User: Which surface of the target, a DUF885 domain-containing protein from Myxococcia, does this minibinder cover?

Target: MMHLLPQPGEPLRDYRDRILPLAQTAIAPQRARVARMRDDFAALDAHQRAALDGAVQDAARAIQDRVTNGLLSGELRPATFKPMTGVAVARDVLDIVDRGNTRFLSSLTPDQRTRLASHRFDFADYLVFSARWEDALGVRDSAAPR

Starting binder: SSMSDSETMLALIIRAIIAIAEARAKGKPLTEEELQELMDILDEMLDLIPKEDKEEAEKIIEKLKEFIKRILGK

Modelled complex:
């Protein structure tokens, strides 16, 4: 029976390689949902859509860079990983997301910003499900078709 | 337990990610019970943090709780 949690003693790399394809398959239906929520929020003009998509792309790249740098430095490797490192990565990811959200909000009109405060569309939700995450985690090229 | 604190923290992070992914696959906002489970996971993470880091980690964990409530409690 397949387990979604890491097994005792399982190298993190092996866990990543078995979980990423499953996560990517689970994510695909959610892209349609977040696109619908975006469209329900507002008919964004070309500038606003570019601001949204650019903020998403830049945030995803920054998060991927943070993880890659942690692996290269050793802080995210199992032998040297500390519990506080997990919390610090979460802080850094939240900061990246907040900066992307701020960039998107700055493209909106005042009326759109007011409407967004009560709307279900959310930048972070959109980022998670619209970005192409597979490039960062070593699942590349032909592994993605399914 | 047989796992180090580092391994336990990784397991809690993955457990939270899976719970979030499963919640989103349903296409509905989290129930109060599901949201509380995520809050409890974050509290377990805080328990693993060494004394000297606890104050800083608590601030970060509170931001994570607020983020999760904003994203998944709608």
């Amino acid at each position: 029976m397949m387990h979604l949690l890491p097994q005792p003693g399982e190298p993190l790399r092996d866990y990543r390689d078995r979980i990423l394809p499953l996560a990517q398959t689970a994510i695909a239906p959610q892209r349609a949902r977040v696109a619908r929520m975006r469209d329900d929020f507002a008919a964004l003009d070309a500038h606003q859509r570019a601001a949204l998509d650019g903020a998403v792309q830049d945030a995803a790249r920054a998060i991927q860079d943070r993880v890659t740098n942690g692996l290269l430095s050793g802080e995210l490797r199992p032998a040297t990983f500390k519990p506080m490192t997990g919390v610090a990565v979460a802080r850094d990811v939240l900061d990246i997301v907040d900066r992307g959200n701020t960039r998107f909000l700055s493209s909106l009109t005042p009326d759109q910003r007011t409407r967004l405060a009560s709307h279900r569309f959310d930048f972070a939700d959109y980022l998670v499900f619209s970005a192409r995450w597979e490039d960062a985690l070593g699942v590349r090229d032909s592994a993605a078709p399914r | 337990s047989s796992m180090s604190d580092s391994e336990t923290m990784l397991a809690l992070i993955i457990r939270a990610i899976i719970a979030i992914a499963e919640a989103r696959a349903k296409g509905k906002p989290l129930t109060e019970e599901e949201l509380q489970e995520l809050m409890d996971i974050l509290d377990e993470m805080l328990d693993l943090i060494p004394k000297e880091d606890k104050e800083e980690a608590e601030k970060i964990i509170e931001k994570l709780k607020e983020f999760i409530k904003r994203i998944l409690g709608k």

Model: It covers a largely nonpolar, helical face edged with charges. Binder helix 1 meets the target's N-terminal stretch and F81, while helix 3 runs along target M84, V87 and L94 toward D122. All structures and outcomes here come from prediction, with no experimental confirmation.

User: What happens with the binder swaps L10F and K63E?

Model: L10 rests against target F81, and K63 forms a salt bridge with target D95. The pair comes out far behind in the prediction, with no reliable placement. Glutamate may repel D95, or phenylalanine may crowd F81.

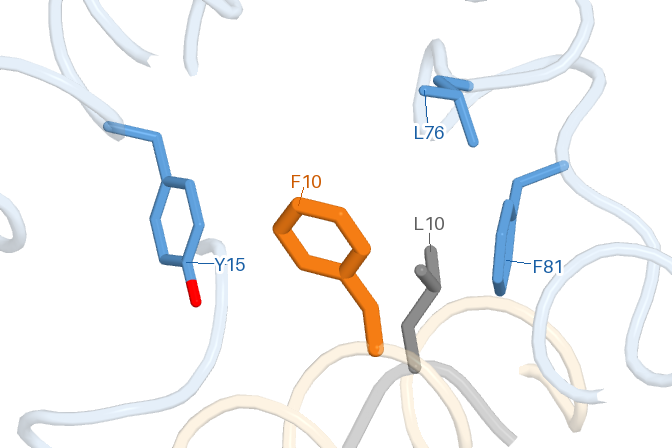
L10F beside target Y15, L76 and F81, with the old side chain gray, the new one orange and target residues blue. The close-ups each come from a single predicted structure, whose polar contacts are dashed; the text goes by what most predictions agree on, which may be fewer bonds.

User: And M9A with R70K?

Model: M9 lies against target F81 and P83, and R70 pairs with target D122. This variant is far inferior by the score, and its position is uncertain. Lysine keeps the charge, so I suspect the nonpolar surface lost at position 9, though neither swap is isolated.

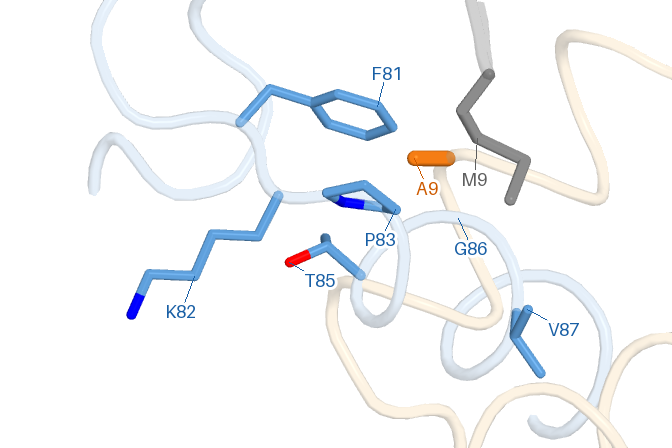
M9A laid onto the earlier pose, near target F81, P83 and V87.

User: What about E56D and I61L?

Model: E56 contacts target M84 and bridges to R91, while I61 grazes target V87. The step comes out behind. L61 sits more fully against V87, but D56 loses the salt bridge and most contact with M84, probably because aspartate is too short.

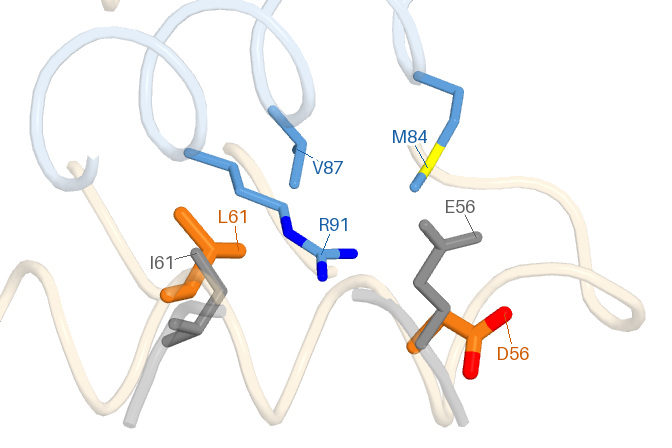
E56D and I61L with target M84, V87 and R91.

User: Suppose M9A comes with L64M?

Model: Besides shortening M9, this replaces the leucine against target A90 and L94. It is far inferior by the score. Both new residues keep their partners, but the binder shifts, losing contacts that include its R24 salt bridge to target D125. Alanine may be too small to steady helix 1.

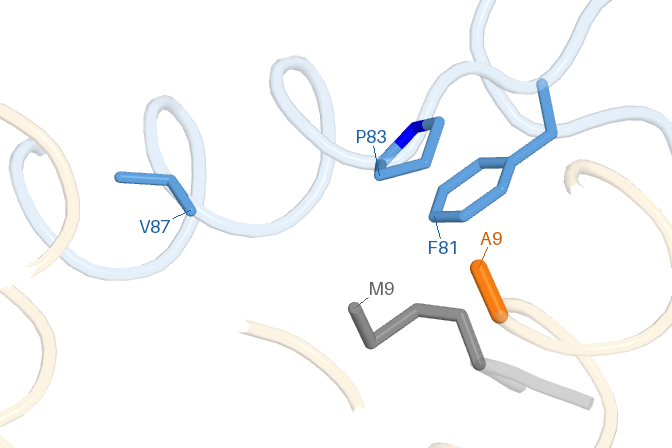
M9A with target F81, P83 and V87.

User: How do S6I and A25Y fare?

Model: S6 hydrogen-bonds to the backbone of target F81, and A25 brushes target Q30. The prediction puts them far behind, without a dependable pose. Both add bulk where room may be scarce.

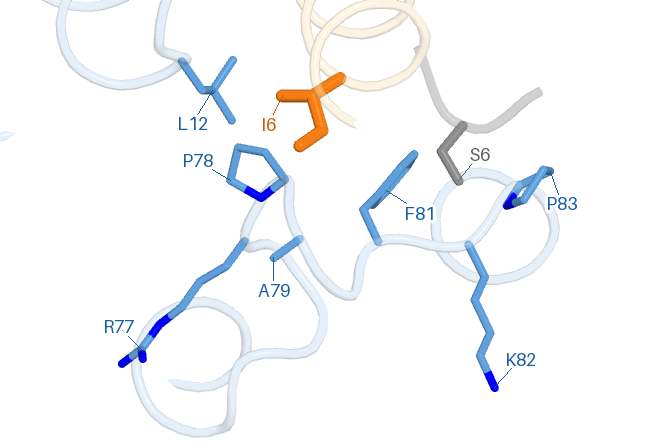
S6I laid onto the earlier pose, near target P78, F81 and K82.

User: And L64Y with I71N?

Model: L64 meets target A90 and L94, and I71 leans on target D122. The result is far inferior by the score, with no trustworthy arrangement. Making two nonpolar positions more polar may disturb how helix 3 sits.

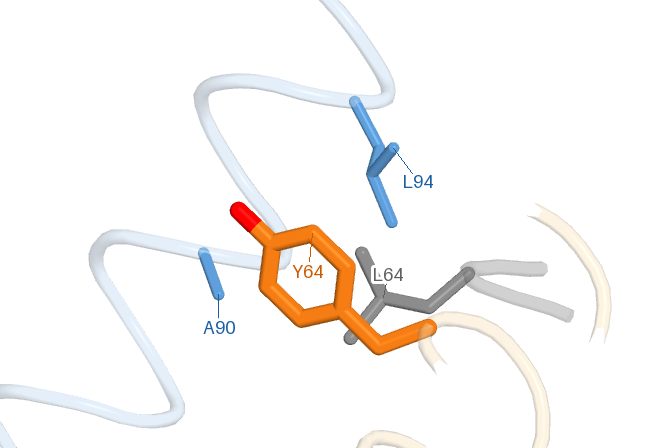
L64Y with target A90 and L94.

User: What do S6A and I14E do?

Model: S6 has its hydrogen bond to target F81, and I14 contacts target L5, P6 and Y15. They come out about level with the running best. A6 still touches F81 without the bond, and in a shifted pose binder E14 and I17 meet target L4. New contacts may offset the lost ones.

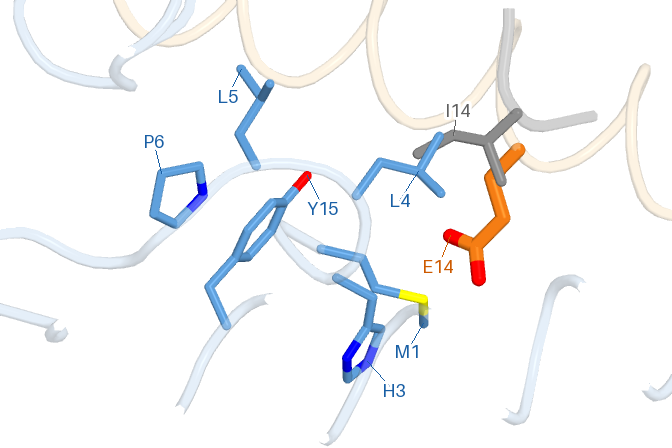
I14E with target L4, L5, P6 and Y15.

User: How about A57E and F67M?

Model: A57 faces target M84, and F67 nestles among target L94, V97 and A124. This step lands far behind, and the binder cannot be placed with confidence. Plausible costs are a charge against M84 and the loss of a space-filling ring.

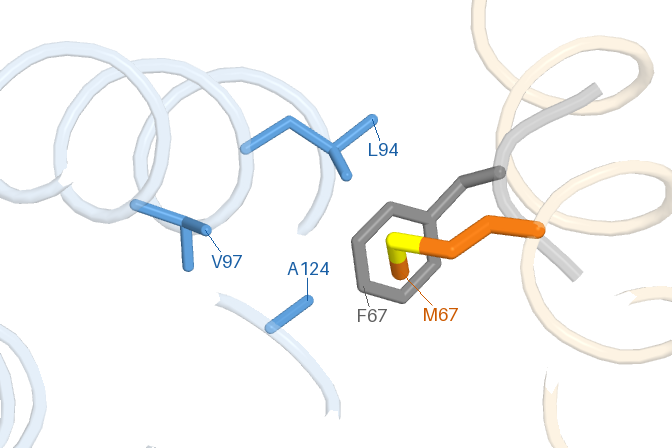
F67M with target L94, V97 and A124.

User: What follows from L10V and K74Q?

Model: L10 contacts target F81, while K74 bonds to the backbone of target H119 and pairs with D122. By the score this is far inferior, and the pose is unresolved. Valine has less reach, and glutamine cannot form a salt bridge; either could matter.

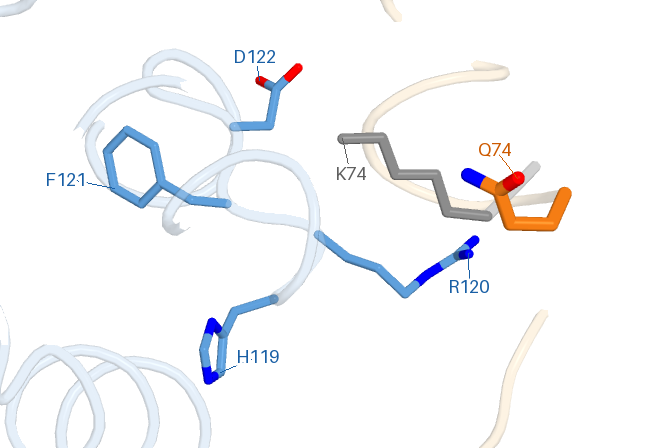
K74Q with target H119, R120, F121 and D122.

User: And D5M with E56Y?

Model: D5 skims target P83, and E56 meets target M84 and R91. The variant falls far behind in the prediction, lacking a credible pose. As with aspartate, losing the bridge to R91 may contribute.

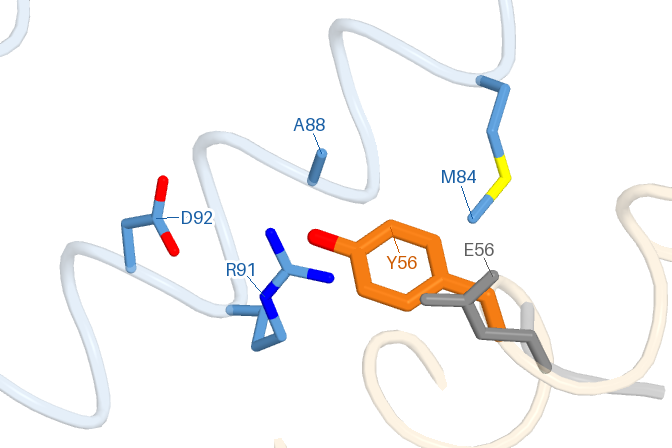
E56Y laid onto the earlier pose, near target M84, R91 and D92.

User: What about M9F and I14K?

Model: M9 sits against target F81 and P83, and I14 against target L5, P6 and Y15. The pair comes out ahead and becomes the running best. F9 keeps both partners, and K14 meets target M2 and L4. The binder shifts, bringing its L10 to target L5 and drawing its L64 away from target A90 and L94. A rigid ring may suit the F81 and P83 patch, though the swaps share the credit.

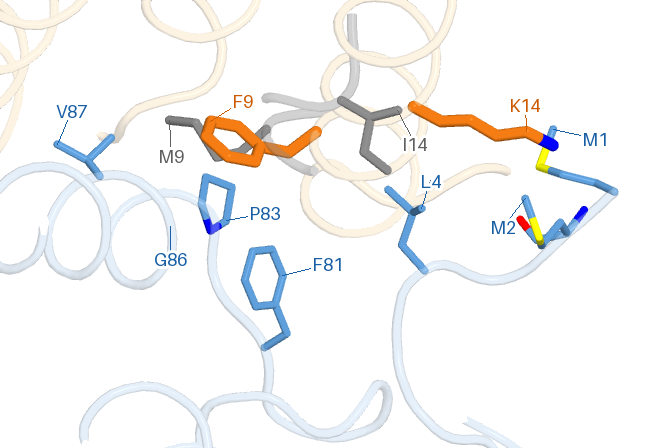
M9F and I14K with target M2, L4, F81 and P83.

User: From there, what do F9A and K14T do?

Model: They replace the ring against target F81 and P83 and the lysine against M2 and L4. The design is far inferior by the score. A9 keeps both neighbors, but T14 loses M2 and scarcely reaches L4. Other contacts form, yet the smaller side chains probably bury less surface.

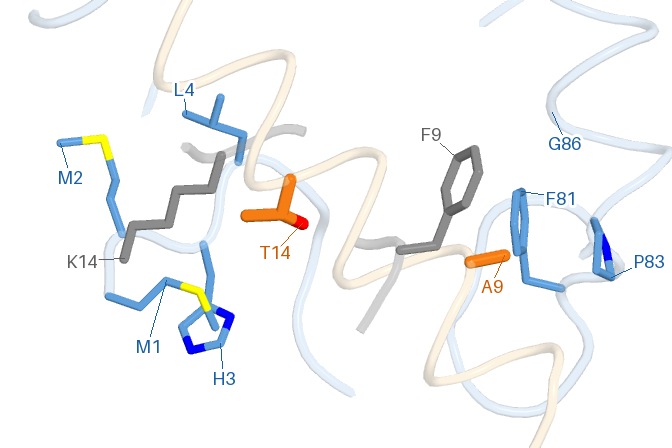
F9A and K14T with target M2, L4, F81 and P83.

User: And I71V with L72F?

Model: I71 now contacts target A124, D125 and F129, while L72 has no lasting partner. This step is superior by the score, so both swaps join the running best. V71 and F72 each reach target V128 and F129, V71's backbone bonds to target R33, and binder K74 gains a salt bridge with target D125. The smaller valine may let the helix end settle while the ring covers more nonpolar surface.

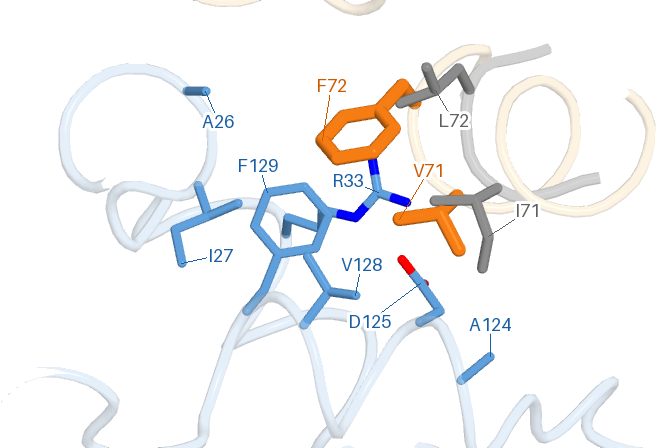
I71V and L72F with target R33, A124, V128 and F129.

User: What happens with L10F and F72R?

Model: L10 touches target L5 and F81, and F72 covers target V128 and F129. The pair comes out far behind, with no convincing placement. Arginine probably suits that nonpolar patch poorly, although L10F also appeared in an earlier loss.

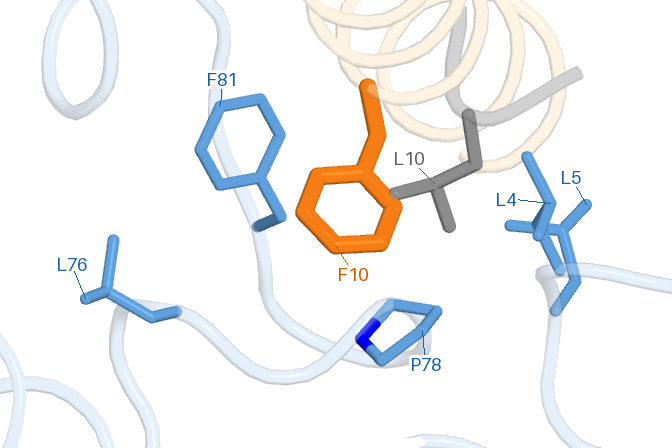
L10F with target L4, L5, L76 and F81.

User: How do S6G and K63R compare?

Model: S6 bonds to target F81, and K63 now only brushes target L94. The score is essentially unchanged, and the running best stays. R63 lies along L94 and bridges to target D95 and D98, while G6 loses its hydrogen bond. Gain and loss may cancel.

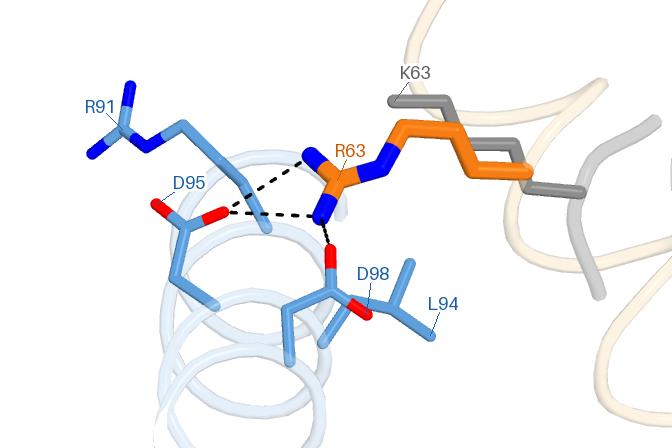
K63R with target R91, L94, D95 and D98.

User: What about L48F and A57V?

Model: L48, in helix 2, grazes target P83, and A57 meets target M84 and V87. The prediction leaves this variant far behind. Both positions keep those partners, but binder F9, L10 and I13 lose target V87, L5 and L4, respectively. Added bulk may push helix 1 out of place.

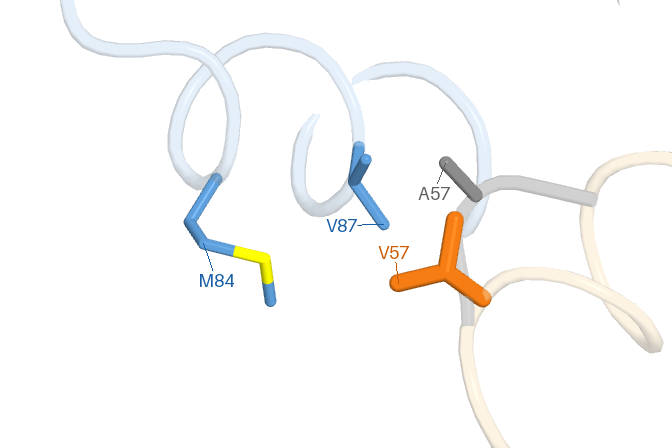
A57V with target M84 and V87.

User: And L64E with R70K?

Model: L64 lightly touches target A90 and L94, and R70 pairs with target D122. It is far inferior by the score, with an uncertain pose. Glutamate may be costly in nonpolar surroundings, and lysine may replace arginine imperfectly.

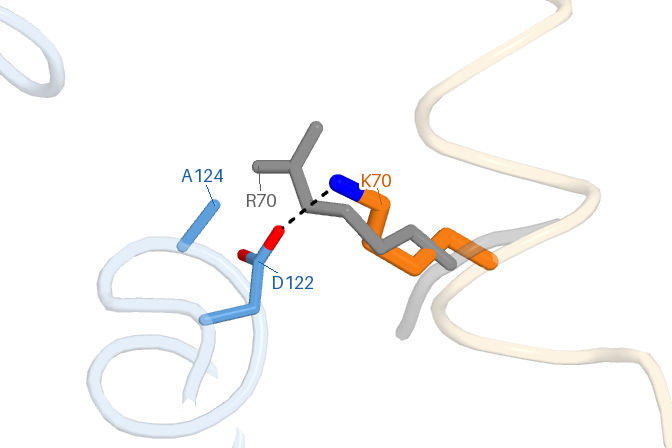
R70K with target D122 and A124.

User: What do S6D and A57M give?

Model: S6 bonds to target F81, and A57 faces target M84 and V87. They come out far behind, and no reliable complex emerges. Crowding at position 57 would fit all three larger residues tried there, though aspartate at 6 could also hurt.

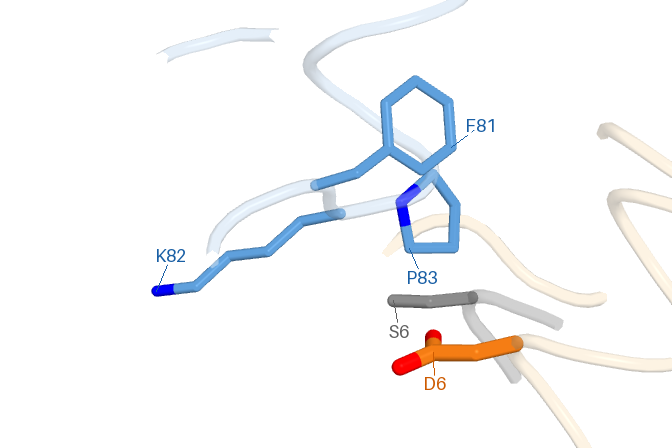
S6D laid onto the earlier pose, near target F81, K82 and P83.

User: And F9W with I20Q?

Model: F9 contacts target F81, P83, G86 and V87, and I20 rests on target A26. The step is inferior by the score. W9 keeps all four partners, but Q20 nearly loses A26, and binder K74 loses its bridge to target D125. Tryptophan may be oversized, or glutamine too polar.

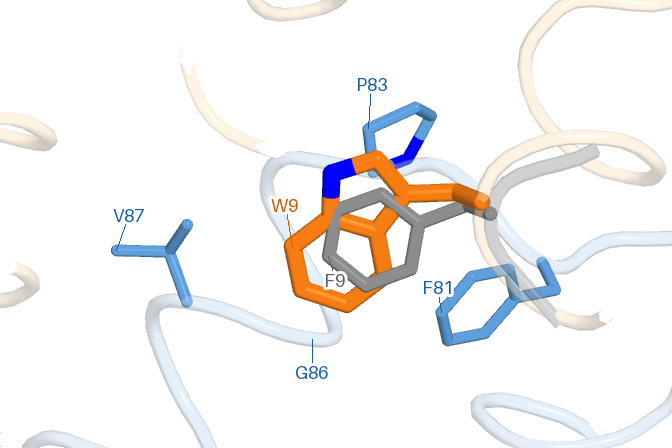
F9W with target F81, P83, G86 and V87.

User: Which design is best overall?

Model: The one carrying M9F, I14K, I71V and L72F, which comes out far ahead of the start and has a confidently predicted interface.

Final binder: SSMSDSETFLALIKRAIIAIAEARAKGKPLTEEELQELMDILDEMLDLIPKEDKEEAEKIIEKLKEFIKRVFGK

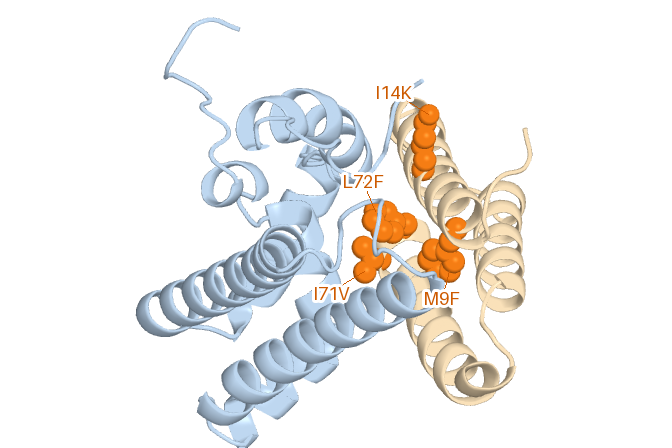
The whole final complex, with the target pale blue, the binder pale orange and side chains changed from the start as orange spheres.

User: So what does this target want from a binder?

Model: The predictions favor nonpolar cover at both ends of the site. At one end, binder F9 and L10 meet the patch around target F81, with K14 reaching target M2. At the other, binder F67, V71 and F72 cover target L94, V97, A124, V128 and F129. Between them, they favor small A57 and nonpolar I49 and I60 around target V87. Charges complete the fit: binder E56 reaches target R91, and binder R70 and K74 meet target D122 and D125.

Serine, alanine and glycine all appear tolerable at binder position 6. The predictions disfavor designs with alanine at 9, replacements for L10, larger residues at 57, polar residues at 64, arginine at 72, or swaps at 56, 70 and 74 that risk their salt bridges. Because every swap comes paired with another, each single-position preference remains an inference.